# Nanobody substitutions against fowlpox FPV223

The target was the putative ankyrin repeat protein FPV223 from Fowlpox virus.

Target sequence: MNVLKLLCKYHVDINISSHSSGRTSLHYAVLFNHKRALSFLLARGADVFKKDACMCTPLYYAMLSDQRDMVTMLLHSKKYIVKFRNKLDLHNAIETGNIKVIKTLLDNGVNENSVDKDGLTPLHYAVKYGNISIVKMFVIR

Starting nanobody (VHH): QLQLVESGGGLVQAGGSMRLSCAASRNLDDYAVGWHRQAPGKQRELVAKIIRRSTYYADSVKGRFTISRDNTKNTVYLQMNSLKVEDTAVYYCAAFHVLKPDPYWGQGTQVTVSS

All structures and binding changes described here were predicted by computer, and none was measured in the lab.

## The nanobody's CDR loops

The first mutant carried Phe96→His in CDR3 (numbering runs sequentially along each chain), and predicted affinity fell. Histidine keeps a flat ring but is smaller and more polar than phenylalanine. Neither this mutant nor the starting nanobody could be placed reliably on the target, so no contacts explained the drop. The starting sequence remained the working design.

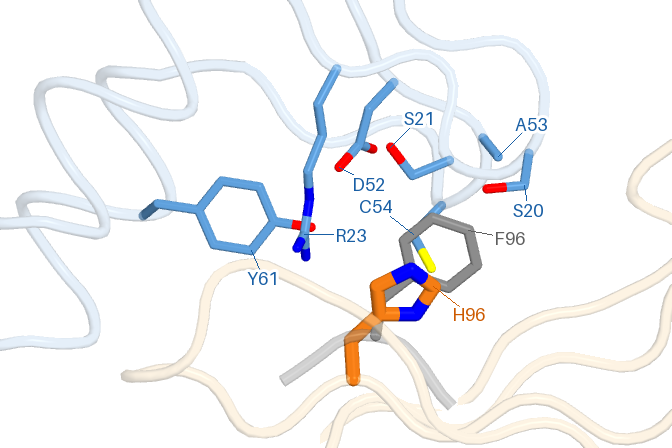
Binder Phe96→His, with the old side chain in gray, the new one in orange, and target residues including Ser21, Arg23 and Cys54 in blue. These views use one predicted model apiece and draw its polar contacts as dashes; the text follows the consensus of the predictions, so the two can differ.

Ala32→Phe in CDR1, together with Phe96→Gln in CDR3, scored below the working design. One substitution added a bulky ring while the other replaced a ring with a polar amide. The binding geometry was still unresolved, and the loss could not be assigned to either change.

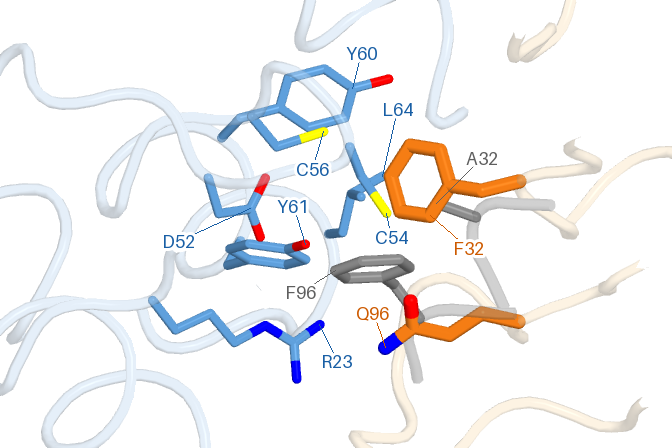
Binder Ala32→Phe and Phe96→Gln, with target Arg23, Asp52, Cys54 and Tyr61.

With Arg53→Leu in CDR2 and Pro101→Asp in CDR3, the nanobody was expected to be a weaker binder. The pair removed a positive charge, added a negative one and released proline's restraint on the backbone. Any of these might have mattered, but there was no dependable complex in which to check.

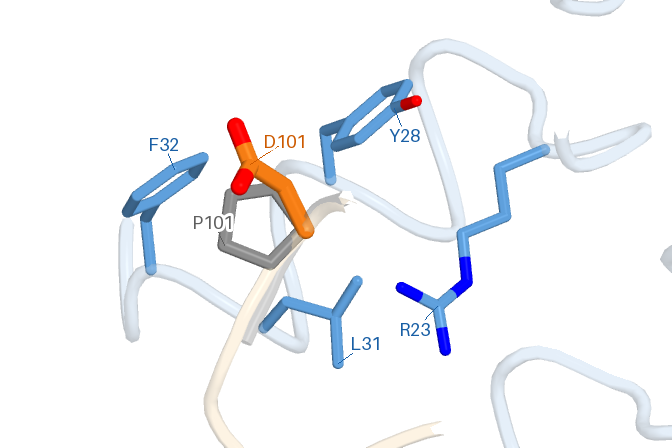
Binder Pro101→Asp, with target Arg23, Tyr28, Leu31 and Phe32.

Ile51→Leu and Tyr56→Leu, both in CDR2, left predicted affinity about where it was. Both positions stayed hydrophobic, although position 56 gave up its ring and hydroxyl. With the nanobody's placement still uncertain, the tie said little about what either position needed, and the pair was not kept.

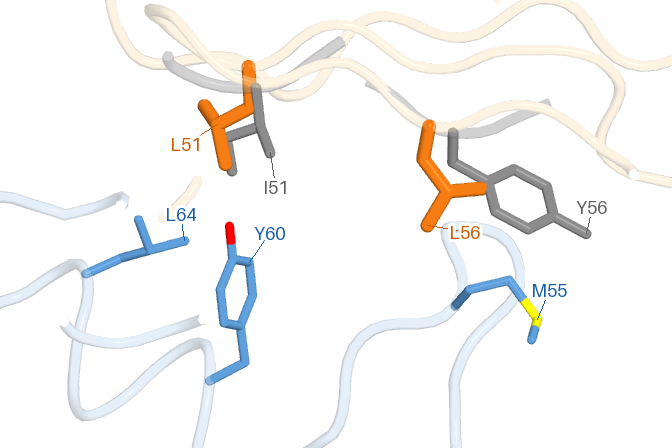
Binder Ile51→Leu and Tyr56→Leu, with target Met55, Tyr60 and Leu64.

The next mutant combined Lys49→Asp and Ser54→Lys in CDR2, and its predicted affinity was lower. It reversed the charge at one position and put a long, positive side chain in place of a small hydroxyl-bearing one at the other. No settled binding mode emerged to show which was responsible.

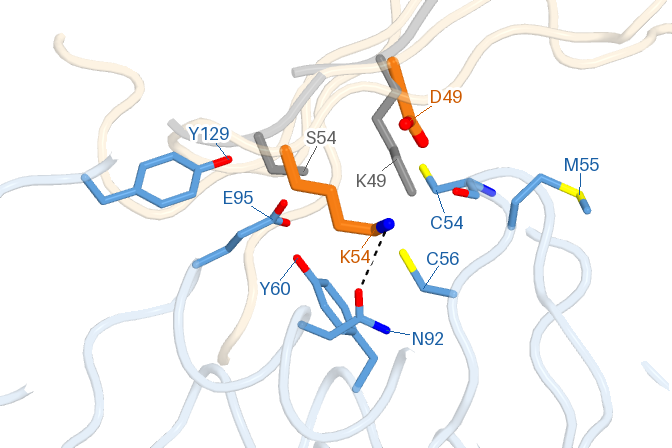
Binder Lys49→Asp and Ser54→Lys, with target Cys54, Met55, Glu95 and Tyr129.

## CDR3 and CDR2 along the target's helices and loops

Leu99→Tyr in CDR3 raised predicted affinity slightly, and this mutant became the working design. The nanobody now had a discernible position on the target, with its Tyr99 resting against Ser65 in a target helix. Tyrosine offers a broad ring with a polar tip, which may suit a partly polar surface better than leucine does. The substitution was carried forward.

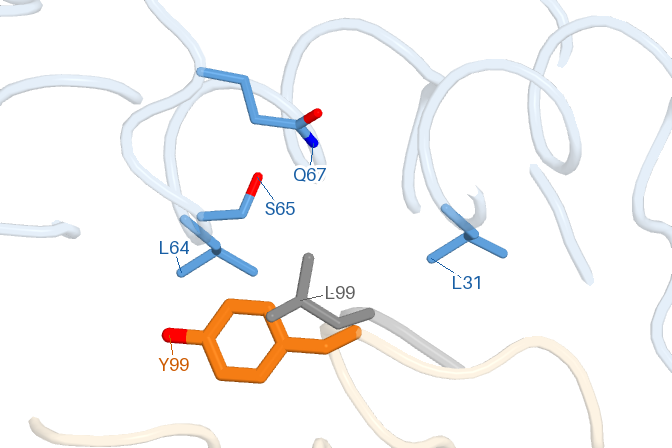
Binder Leu99→Tyr, with target Leu31, Leu64, Ser65 and Gln67.

On that background, Phe96→Leu in CDR3 scored below the working design. The binder's Phe96 had lain against Ser21, Arg23, Ala53 and Cys54, bridging neighbouring loops of the target. With leucine, the complex became uncertain again. The smaller side chain may have filled that space less well with the rest of CDR3 as it then stood.

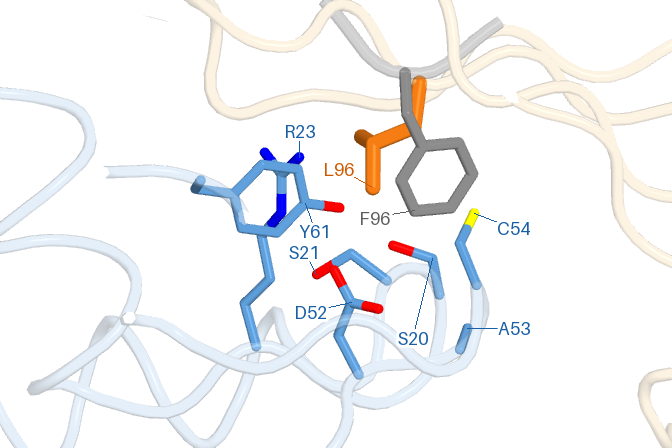
Binder Phe96→Leu, with target Ser21, Arg23, Ala53 and Cys54.

Pro101→Tyr, also in CDR3, made no appreciable difference to predicted affinity. The proline had nestled against the target's helical Tyr28 and Phe32, while its backbone formed a hydrogen bond with target Arg23. Tyrosine could in principle also lie against aromatic rings, but the mutant's placement was too doubtful to confirm this. Proline was retained.

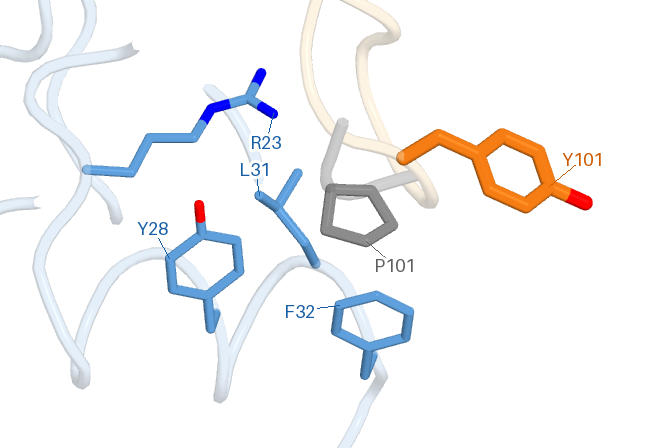
Binder Pro101→Tyr, with target Arg23, Tyr28, Leu31 and Phe32.

After Arg52→Ile in CDR2, predicted affinity fell slightly. The arginine had both leaned on target Leu64 and donated a hydrogen bond to its backbone. Isoleucine is a reasonable partner for a leucine side chain, but it lacks arginine's reach and polar end. That could account for the small loss, though the mutant gave no trustworthy contacts.

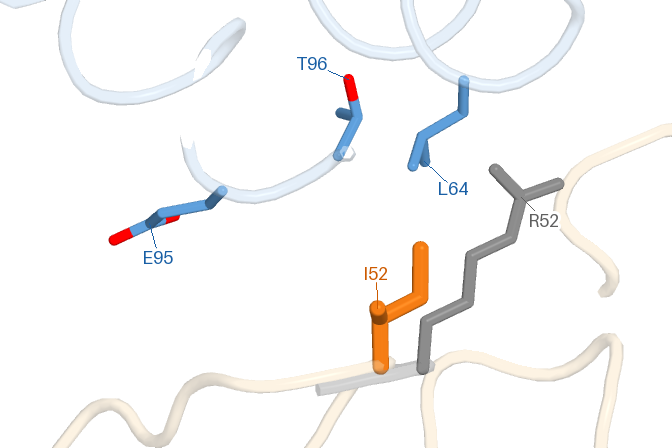
Binder Arg52→Ile, with target Leu64, Glu95 and Thr96.

## Around the target's Ser21 and Cys54 loops

Lys49→Leu in CDR2 was expected to give a weaker binder. The lysine had made a hydrogen bond to the backbone of target Cys54, which a leucine side chain cannot do. The mutant had no well-defined position on the target, so it was unclear whether the missing bond, leucine's shape or its fit with neighbouring residues was the problem.

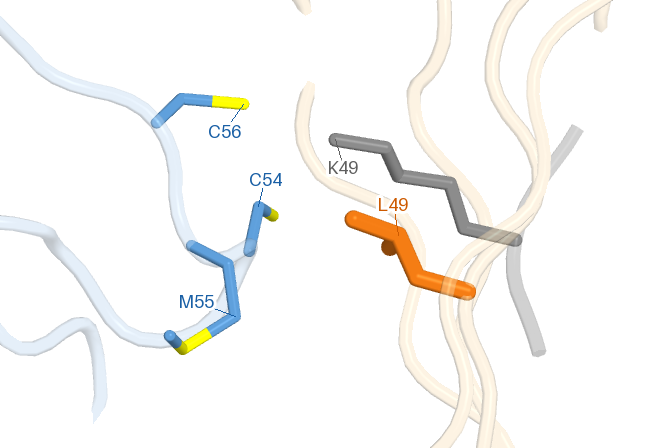
Binder Lys49→Leu, with target Cys54, Met55 and Cys56.

Pairing Phe96→Leu with Val98→Thr in CDR3 lowered predicted affinity. In the working design, Phe96 spanned the target's loops and Val98 sat against target Leu64, whereas the mutant's contacts could not be established. Threonine resembles valine in shape but would bring a hydroxyl to a hydrophobic contact. Since Phe96→Leu had already lost on its own, threonine's share of the result was unknown.

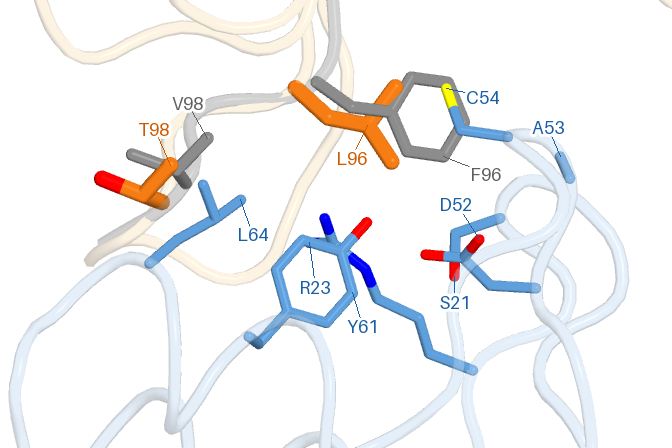
Binder Phe96→Leu and Val98→Thr, with target Arg23, Cys54, Tyr61 and Leu64.

Pairing Phe96→Leu with Pro103→Ala in CDR3 raised predicted affinity by a large margin, and both substitutions entered the working design. The binder's Leu96 lay against target Ser21, Arg23, Asp52 and Cys54, while Ala103 only grazed the Ser21 that proline had pressed against. Elsewhere, binder Ala32 gained contact with target Cys54, Val98 with target Tyr61, and Tyr99 with target Leu64. The binder's Ile51 and Arg52 lost touch with that same leucine.

Phe96→Leu alone had lost on this same background, so Pro103→Ala made the difference when leucine was present. Alanine itself touched very little, which suggests an indirect effect: removing proline may have let CDR3 settle differently. Pro103→Ala was never tried alone, so whether it needed Leu96 remained open.

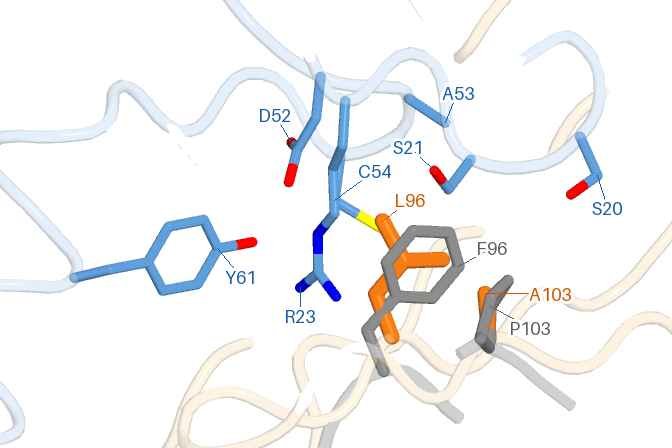
Binder Phe96→Leu and Pro103→Ala, with target Ser21, Arg23, Asp52 and Cys54.

Lys49→Val in CDR2 scored slightly above the new working design and was carried forward. Valine gave up the hydrogen bond to the backbone of target Cys54 but stayed in contact with that residue. Binder Arg52 returned to target Leu64 and Leu96 reached target Ala53, while framework Leu46 lost its contact with target Cys54.

The lysine's hydrogen bond was therefore dispensable here, and a compact hydrophobic group may fit well beside cysteine. Leucine had lost at this position, but before the changes at 96 and 103, so either side-chain shape or background could explain the contrast.

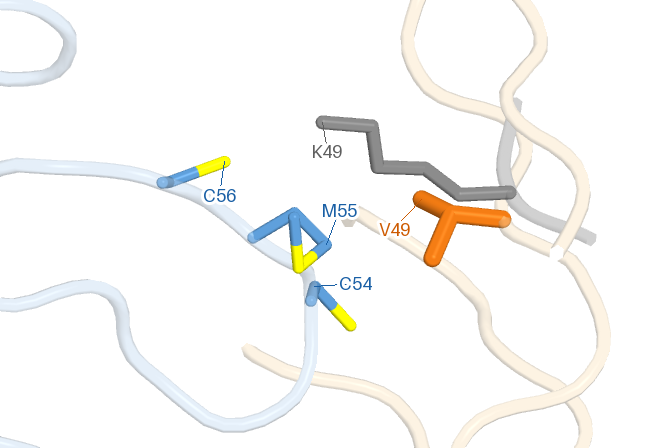
Binder Lys49→Val, with target Cys54, Met55 and Cys56.

## The target's Leu64 helix and nearby Met55

With Val98→Met and Ala103→Thr in CDR3, predicted affinity was lower. Methionine met the same target residues as valine, Tyr61 and Leu64, and threonine restored fuller contact with target Ser21. Binder Arg53 also gained contact with target Glu95, and framework Lys62 was no longer close to the like-charged target Lys117. These changes looked harmless or helpful, so the contacts did not explain the loss. Neither substitution was tested alone, and neither was kept.

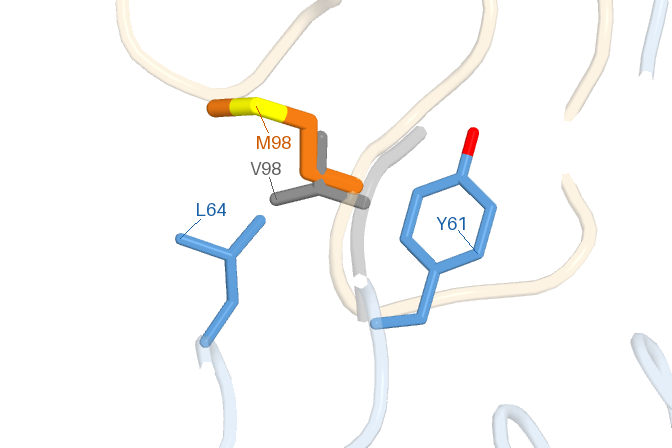
Binder Val98→Met, with target Tyr61 and Leu64.

Tyr99→Asn in CDR3 scored below the working design. The tyrosine had covered target Leu64 and Ser65, whereas asparagine offered only a hydrogen bond to the serine. Binder Arg52 came away from target Leu64, Arg53 left target Tyr129, and the Pro101 backbone lost its hydrogen bond to target Arg23. A new salt bridge between binder Asp59 and target Lys117 did not compensate. As tyrosine had also edged out leucine, the likeliest reading was that position 99 benefited from a broad ring.

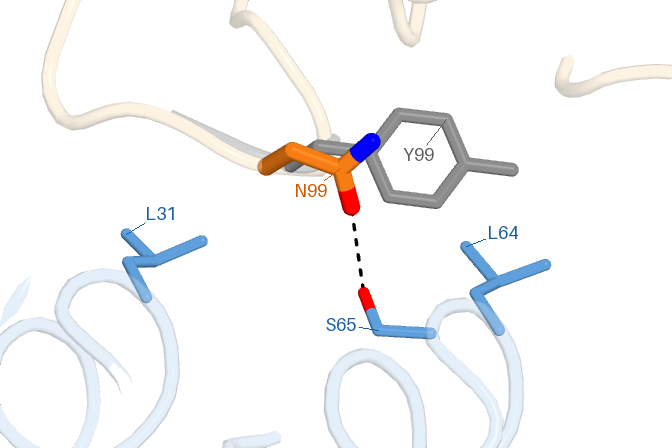
Binder Tyr99→Asn, with target Leu31, Leu64 and Ser65.

Tyr56→Phe in CDR2 left predicted affinity essentially unchanged. Either ring rested on target Met55, although in the mutant, binder Leu96 lost contact with target Ala53. Methionine's sulfur often sits well against aromatic rings, and the tie suggested that the hydroxyl added little. The working design kept tyrosine.

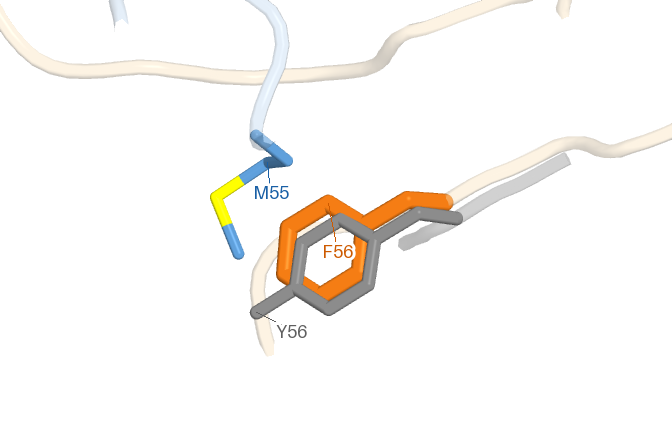
Binder Tyr56→Phe, with target Met55.

## The whole interface

The best design was the one reached with Lys49→Val, which also carried Phe96→Leu, Leu99→Tyr and Pro103→Ala. Its predicted affinity was far higher than that of the starting nanobody, although confidence in the modelled interface was only moderate.

Final sequence: QLQLVESGGGLVQAGGSMRLSCAASRNLDDYAVGWHRQAPGKQRELVAVIIRRSTYYADSVKGRFTISRDNTKNTVYLQMNSLKVEDTAVYYCAALHVYKPDAYWGQGTQVTVSS

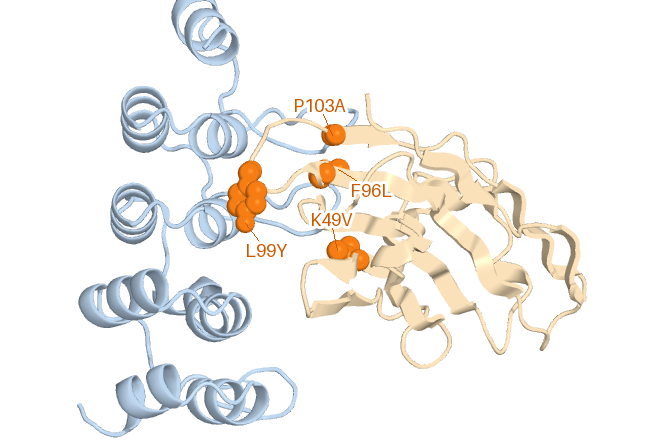
The final complex, with the target in pale blue, the binder in pale orange, and side chains that differ from the start as orange spheres.

The predictions favored an interface carried largely by CDR3. Binder Leu96 sat between the target's Ser21 and Cys54 loops, Val98 met target Tyr61 and Leu64, and a large aromatic at 99 covered target Leu64 and Ser65. Binder Pro101 lay against target Tyr28 and Phe32, and the backbones of His97, Lys100 and Pro101 hydrogen-bonded to target Arg23. Leucine at 96 was favored only alongside a small alanine at 103, so those two are best carried together.

Around the target's Ala53 to Met55 stretch, the favored design offered compact nonpolar residues at 32 and 49 and an aromatic ring at 56, either tyrosine or phenylalanine. Supporting hydrogen bonds ran from binder Ser54 to target Glu95, and from framework His36 and Trp105 to the backbones of target Ala53 and Ser20, respectively. None of these bonds was tested in isolation.

On the backgrounds tried, the predictions disfavored histidine at 96, leucine at 96 with proline still at 103, asparagine at 99, leucine at 49 and, mildly, isoleucine at 52. Enlarging 98 and 103 together also lost, as did both charge-changing pairs. Overall, they favored well-fitted packing and a CDR3 backbone able to engage target Arg23 over simply adding side-chain hydrogen bonds or salt bridges.